Shaping an antibody interface against a CENP-V/GFA domain

A tryptophan, set in a loop between a strand and a helix, was the most distinctive residue of the site studied here. The target was a CENP-V/GFA domain-containing protein, and the binder was an antibody Fv. All structures and binding effects were computed rather than measured, and they may be mistaken.

Target sequence: MHVTGSCHCGAIRYEAEADPARVALCHCTDCQILSGSAWRASVRVDAADFRVTGEPRVYVKTAASGTRRGQAFCGECGSGLYAFTPADPRVYAIRLGSVDQRAELPPQSQIWCDSAIPWALDVSSLPASPGQ

Starting design: VH: QVQLQQSGAEVKKPGESLKISCEASGYTFTDHSIGWVRQMPGKGLEWMGIIYPRASNTRYSPPFQGQVTITADRSITTAYLEWSSLKASDTAMYYCARSPNKDSGGGFDPWGQGTLVTVSS VL: DIQMTQSPDSLAVSLGERATINCESSQTVVNIEDGDDALAWYQQKPGQPPKLLISWASKRESGVPDRFSGSGSGTSFTLTISSLQAEDVAVYYCQQNLLVPYTFGQGTRLEIK

The predicted pose of the binder on its target:
Amino acid sequence: MHVTGSCHCGAIRYEAEADPARVALCHCTDCQILSGSAWRASVRVDAADFRVTGEPRVYVKTAASGTRRGQAFCGECGSGLYAFTPADPRVYAIRLGSVDQRAELPPQSQIWCDSAIPWALDVSSLPASPGQ
Amino acid sequence: QVQLQQSGAEVKKPGESLKISCEASGYTFTDHSIGWVRQMPGKGLEWMGIIYPRASNTRYSPPFQGQVTITADRSITTAYLEWSSLKASDTAMYYCARSPNKDSGGGFDPWGQGTLVTVSS
Amino acid sequence: DIQMTQSPDSLAVSLGERATINCESSQTVVNIEDGDDALAWYQQKPGQPPKLLISWASKRESGVPDRFSGSGSGTSFTLTISSLQAEDVAVYYCQQNLLVPYTFGQGTRLEIK
Repeated sequence: MHVTGSCHCGAIRYEAEADPARVALCHCTDCQILSGSAWRASVRVDAADFRVTGEPRVYVKTAASGTRRGQAFCGECGSGLYAFTPADPRVYAIRLGSVDQRAELPPQSQIWCDSAIPWALDVSSLPASPGQ
Repeated sequence: QVQLQQSGAEVKKPGESLKISCEASGYTFTDHSIGWVRQMPGKGLEWMGIIYPRASNTRYSPPFQGQVTITADRSITTAYLEWSSLKASDTAMYYCARSPNKDSGGGFDPWGQGTLVTVSS
Repeated sequence: DIQMTQSPDSLAVSLGERATINCESSQTVVNIEDGDDALAWYQQKPGQPPKLLISWASKRESGVPDRFSGSGSGTSFTLTISSLQAEDVAVYYCQQNLLVPYTFGQGTRLEIK
């Protein structure tokens, strides 16, 4: 499946080949903080199938394993775009919210569920407005 | 020290109910899930299911869906595995194990000592 | 479900020699957020519960002897015991812990030749 995406301001754009089976939600507290949301959704793509135009900024964090992960974002608008391993950049986790085709890519799995926020697991009972 | 203490061995007849326990200590119970693993005599390890104590939700491996019930009681930091009607084929060793989380290791650790369940007519 | 296949099913190795156990997954077990392989190795001795040896494919757990090492990535993984000791006689299991159900390999019985 061919996908395209960008940061909010358009300074950084990308294209990739994405497998809809490789979309996941992460509930870890790092993802909550970095996204400013209850979870973060991403699609995995191979580096050979990923092309970026523009110059994202990179924040490096250390996973529990000791692995150092680059968090690429737009320095102008702050949009989070993807994660990768700088020491071995063979695979990218593209942030689903920046993918133009995101509505066609529902998550197929979820990870780090021990830190999932309980209310984030079901929002269907909340009062809802079609606009605003 | 983190420990999982399981209930003692059980000898049962087909059709009887059974609830075995796994009591956790030495960590914050809601920070990790508890998984259950079956090992039939002379066989390998089979992952049965898991409970997430914070949200009180469960996930089962397909062969065990509808065959067992996994629950937890947060007030006594205990997970349970329950059969409503045992079969002879349920004869096995049953282990509980603590899942990894973001802040711990990348595998199940520790494991309970195991509960031997024998179902015979 | 992710299928985990170990080889060989059983292995006899002389004391002090190298033992190699392979594990293959039906699909990648790489964690999308951290880029780590969600693969663990366990040792089970007779009458005992499994003991975690290796996590994230290659990270030795605390208290595990240096002769145990894990390698591989993606779908293909190896547990190596560099110099077999008598106490290493056990059944060894790989497990993916990326997606529920957290499936195990069928096990590899390691014996002294």

Residues were numbered sequentially along each chain, without an antibody numbering scheme. Each mutant was made from the best design so far, called the reference, and compared with it.

The first mutant carried VH K102F in CDR-H3. The lysine's partners were unknown, since the starting design had no reliable placement on the target. With this edit, the complex was predicted to be less stable. The mutant could not be placed either, so no contact explained the loss.

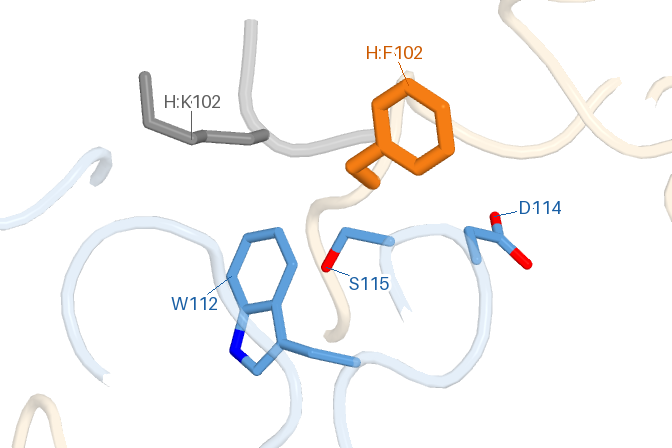
VH K102F near target W112, D114 and S115, with the old binder laid onto the new pose, the old side chain gray, the new one orange and target residues blue. Dashes in these pictures mark polar contacts in a single prediction; the discussion ignores those that don't recur across predictions.

VL D36L replaced a CDR-L1 aspartate whose contacts were likewise unknown. Its predicted affinity trailed that of the reference. The binding mode remained uncertain, although the result hinted that a polar or acidic group suited this position better than a hydrophobic one.

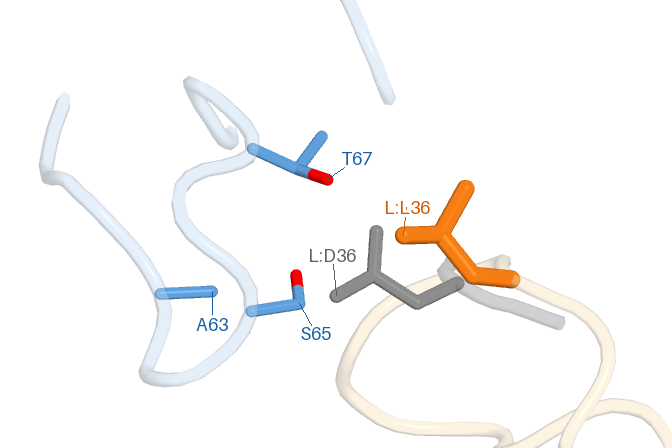
VL D36L beside target A63, S65 and T67.

VL G35D gave a side chain to the neighbouring glycine, which also had no assignable partners. Predicted binding moved upward, and the mutant became the reference. In a now well-defined complex, VL D35 formed a salt bridge with target R44 and rested against target V91. The charge pair probably helped anchor the loop.

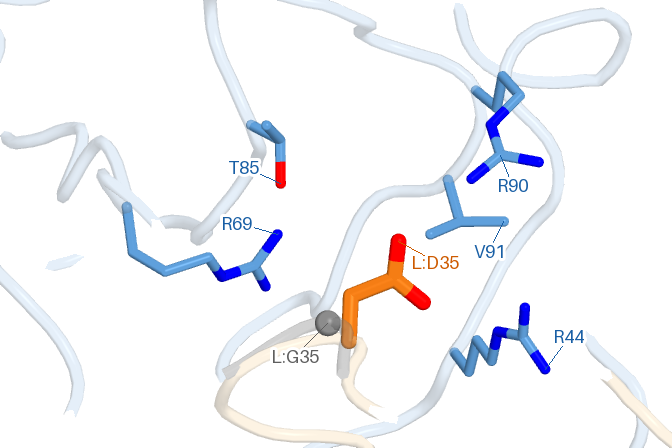
VL G35D among target R44, R69, T85, R90 and V91.

VH S33E altered a CDR-H1 serine that hydrogen-bonded to target D114. Applied to the reference, it was predicted to disfavor binding. The antibody lost its reliable placement, plausibly because a longer, negative side chain was repelled by that aspartate.

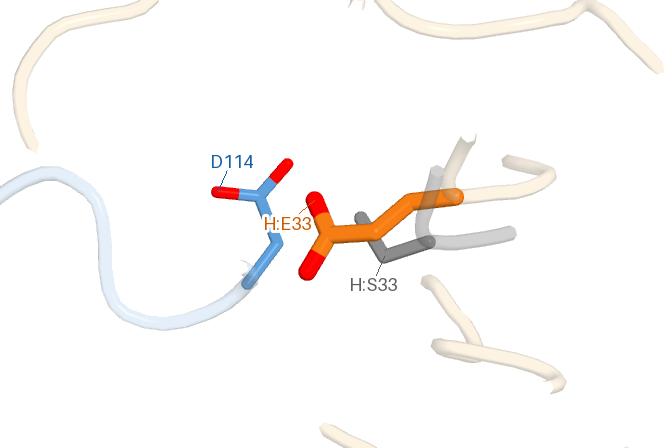
VH S33E beside target D114.

The next mutant combined VH S33R, VH K102E and VL I32L. The serine bonded to target D114, the lysine formed a salt bridge with target D30, and the isoleucine lay against target S42, V43 and R44. The calculation suggested poorer binding. No dependable contacts emerged. Reversing the lysine's charge opposite an aspartate was one possible cause, but the edits could not be separated.

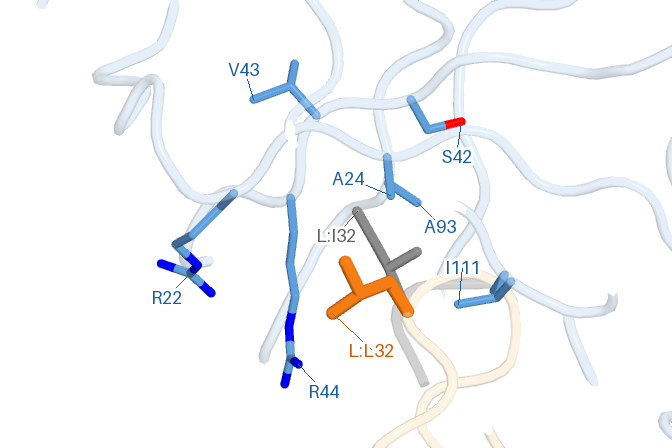
VL I32L with surrounding target residues, including S42, V43 and R44.

VL T28V changed a CDR-L1 threonine that made no consistent target contact. The resulting complex was expected to be about as stable as before, and the edit was not kept. The valine also found no partner, which probably explained why exchanging a hydroxyl for a methyl mattered little.

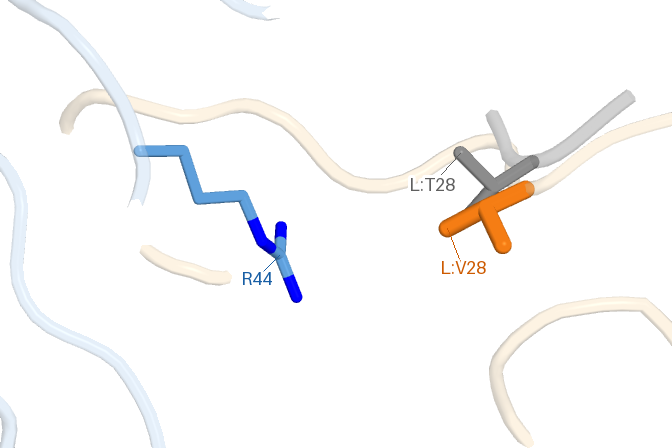
VL T28V shown with target R44.

VL N31D replaced a CDR-L1 asparagine that only grazed target I111 and W112. Its computed affinity exceeded that of the reference, and it was carried forward. The aspartate hydrogen-bonded to target W112, presumably because a carboxylate is a good acceptor for the indole NH. Meanwhile, VH K102 traded its salt bridge with target D30 for packing against target C28, and VH D103 came close to the like-charged target D30.

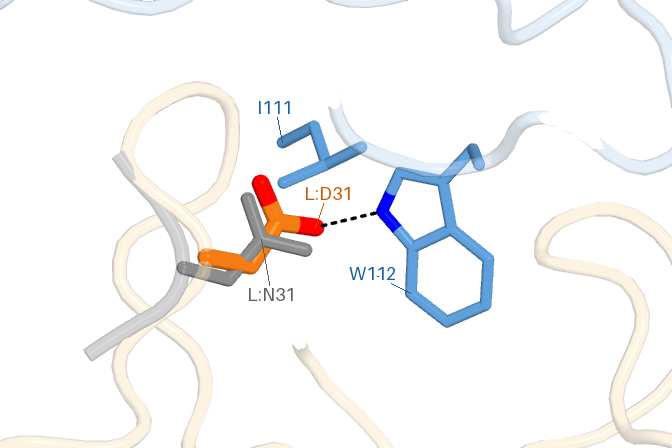
VL N31D beside target I111 and W112.

VH P100L, VH D103W and VL L99P were introduced together. The proline brushed target W112 and D114, the aspartate hydrogen-bonded to target T29 near D30, and the leucine lightly touched target S109, Q110 and I111. Predicted binding moved sharply downward. No trustworthy complex remained. Exchanging prolines may have distorted CDR-H3 or CDR-L3, or the new tryptophan may have been too bulky.

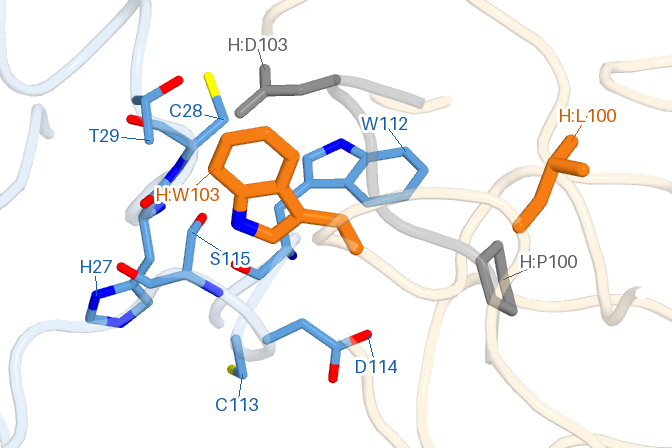
VH D103W and P100L, laid onto the earlier pose, near target C28, T29, W112 and D114.

VL D31H replaced the aspartate that hydrogen-bonded to target W112. In the reference background, it strongly disfavored modelled binding. The mutant could not be positioned with confidence. Since aspartate had also outperformed the similarly sized asparagine, negative charge on a compact side chain seemed to be the useful property.

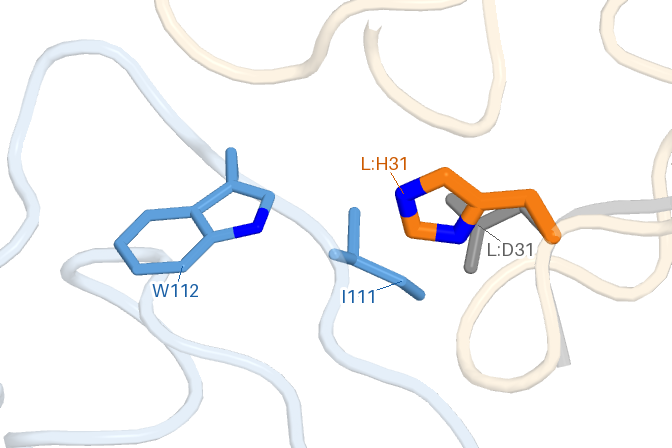
VL D31H beside target I111 and W112.

Another mutant joined VH N101P, VL E33D and VL N97Y. The VH asparagine skimmed target W112 and D114, while the VL asparagine had no regular partner. The glutamate packed against target C26 and C31, formed salt bridges with target R40 and R95, and made a hydrogen bond to target S42 and a backbone one with target R69. The calculation suggested better binding, and all three edits were kept.

VL Y97 now lay against target W112, as did VL A38, whereas VH P101 made no lasting contact. The shorter VL D33 lost the links to target R40 and S42 but retained the rest, and VH K102 approached the like-charged target K61. Fuller enclosure of the tryptophan may have outweighed these costs, although no edit was tested alone.

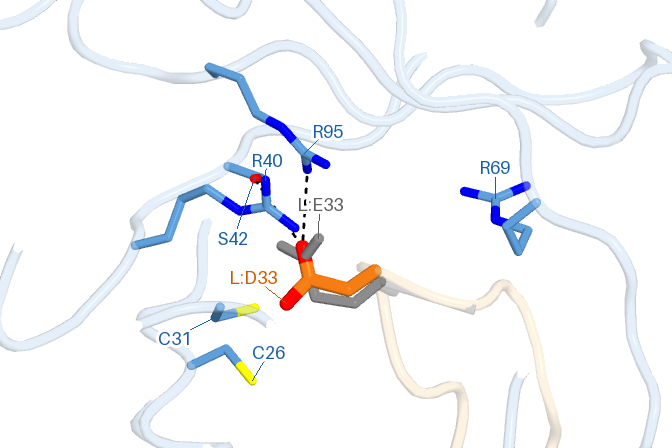
VL E33D among target C26, C31, R40, S42, R69 and R95.

VH K102G removed a side chain that packed against target C28 and W112 while lying near target K61. With this edit, the complex was predicted to be far less stable. Glycine only grazed target W112, D114 and S115, and although VH D103 moved against target C28, VL A38 lost its packing with the tryptophan. Given that phenylalanine had also fared worse in the starting design, lysine's long, flexible chain or its charge probably mattered more than bulk alone.

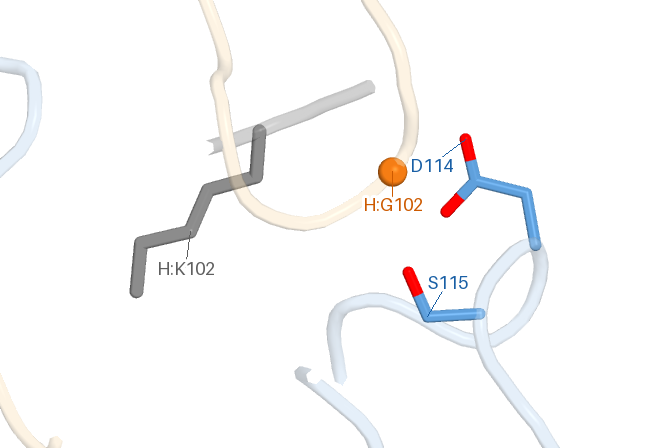
VH K102G near target D114 and S115, with the old binder laid onto the new pose.

VH S104N, VL V30I and VL L98G came together. The serine brushed target A64, the valine leaned on target R44, and the leucine covered target I111 and W112. Their predicted affinity fell far short of the reference's. The binding mode became uncertain. Loss of the leucine's hydrophobic packing was a plausible cause, though crowding from either enlarged side chain could not be excluded.

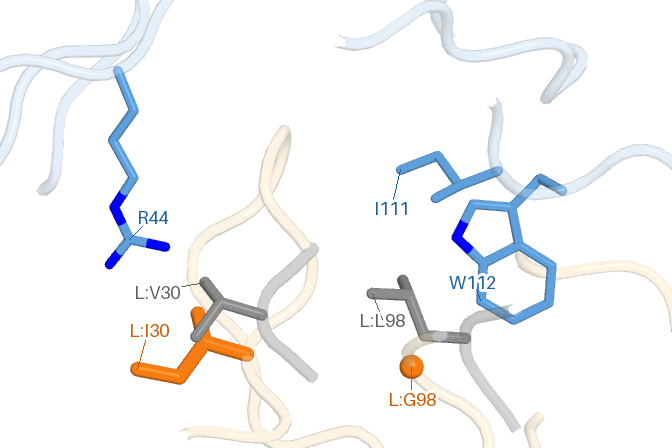
VL L98G and V30I with target R44, I111 and W112.

VH D103V replaced an aspartate that hydrogen-bonded to target T29 and to the backbone of target T29 and D30, close to the latter's negative charge. Predicted binding rose, and this mutant became the reference. Valine packed against target C28 and D30, while VH S33 lost its bond to target D114. Relief of repulsion, together with nonpolar packing, apparently outweighed the lost hydrogen bonds.

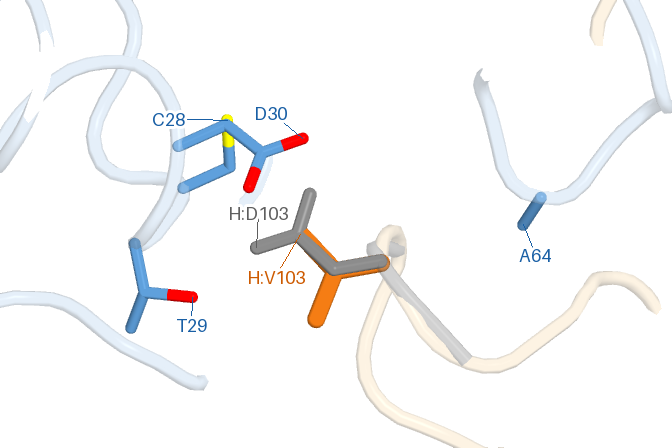
VH D103V among target C28, T29, D30 and A64.

VL A57G trimmed a CDR-L2 alanine with no persistent target contact. Applied to the reference, it was roughly neutral for predicted binding and was not retained. Glycine likewise had no partner, and the departure of VH K102 from target K61 brought no evident benefit.

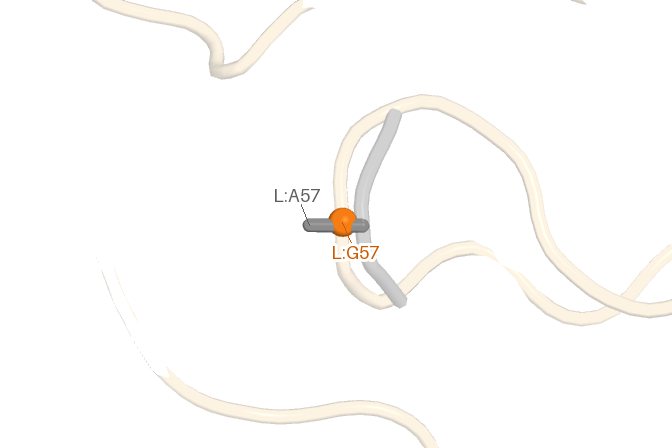
VL A57G, with no target residue near enough to be drawn.

VH P101K was combined with VL D34W and VL D35Y. The proline lightly touched target D114. VL D34 formed a salt bridge with target K61 and lay against target A63 and R69, while VL D35 paired with target R44 and rested on target V91. The calculation suggested much poorer binding. No reliable placement survived, possibly because bulky aromatics had replaced both acids facing a basic surface, though the added lysine could have contributed.

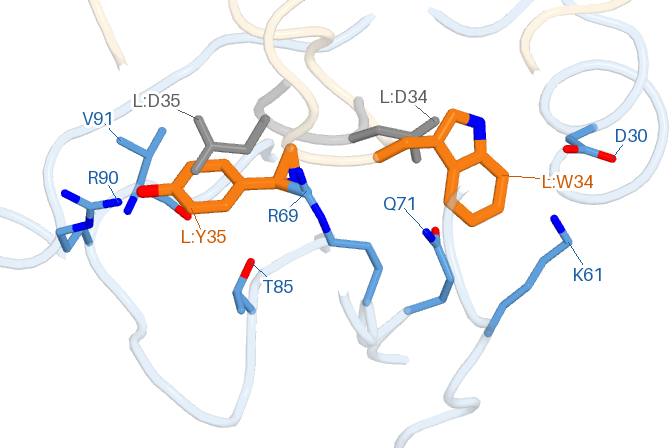
VL D34W and D35Y with nearby target residues, including K61, R69 and V91.

VH Y52A, VH P53L and VH S99M altered CDR-H2 and CDR-H3. The tyrosine packed against target D114, and the other two had no regular contacts. With these edits, the complex was predicted to be more stable, and they were kept. VH A52 still met target D114, VH L53 found no partner, and VH M99 grazed target W112 and D114. VH S33 regained its hydrogen bond to target D114, while VH R54 and A55 settled against target S115 and A116, respectively. Removing the large ring or the rigid proline may have let CDR-H2 approach more closely, but the contributions were not isolated.

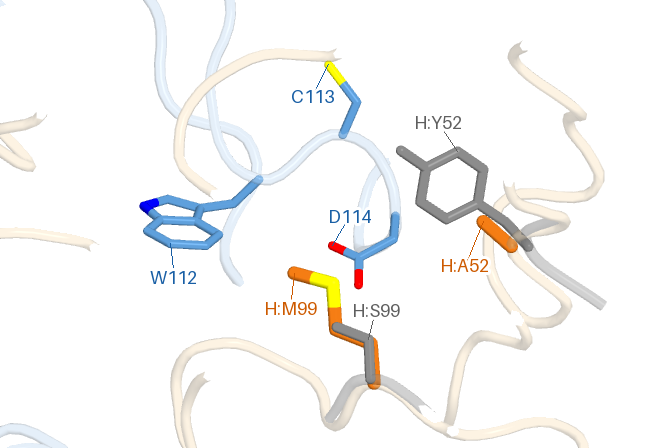
VH Y52A and S99M near target W112, C113 and D114.

This mutant was the best design overall, with a confidently modelled interface and far better predicted binding than the start. It carried VH Y52A, P53L, S99M, N101P and D103V, together with VL N31D, E33D, G35D and N97Y.

Final design: VH: QVQLQQSGAEVKKPGESLKISCEASGYTFTDHSIGWVRQMPGKGLEWMGIIALRASNTRYSPPFQGQVTITADRSITTAYLEWSSLKASDTAMYYCARMPPKVSGGGFDPWGQGTLVTVSS VL: DIQMTQSPDSLAVSLGERATINCESSQTVVDIDDDDDALAWYQQKPGQPPKLLISWASKRESGVPDRFSGSGSGTSFTLTISSLQAEDVAVYYCQQYLLVPYTFGQGTRLEIK

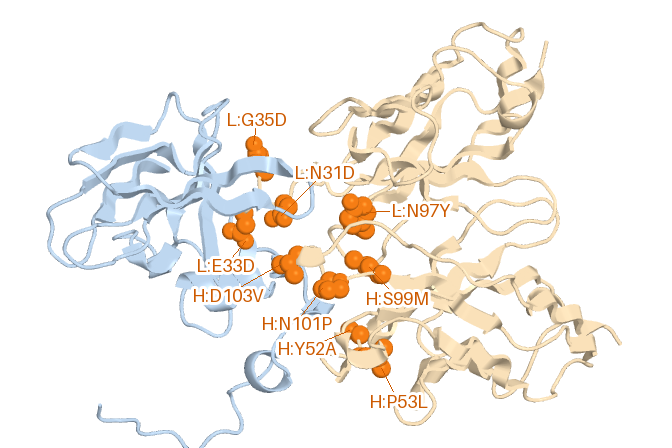
The whole final complex, with the target pale blue, the binder pale orange and side chains that differ from the start as orange spheres.

Taken together, the predictions favored an acidic CDR-L1 facing the target's basic residues. Aspartates at VL 33, 34 and 35 paired with target R95, K61 and R44, respectively, and another at VL 36 hydrogen-bonded to target S65 and T67. Around target W112, they favored an aspartate acceptor at VL 31 and a lysine at VH 102, within a nonpolar lining of VL A38, W56, Y97 and L98. The target's acidic spots were best met by modest, uncharged side chains: valine at VH 103 against target D30, and serine at VH 33 with alanine at VH 52 against target D114. Support was firmest where single edits had been tested, at VL 31, 35 and 36 and VH 33, 102 and 103. The predictions argued against placing acids beside target D30 or D114, exchanging the CDR-L1 aspartates for hydrophobic or aromatic residues, and stripping away the side chains that enclosed target W112.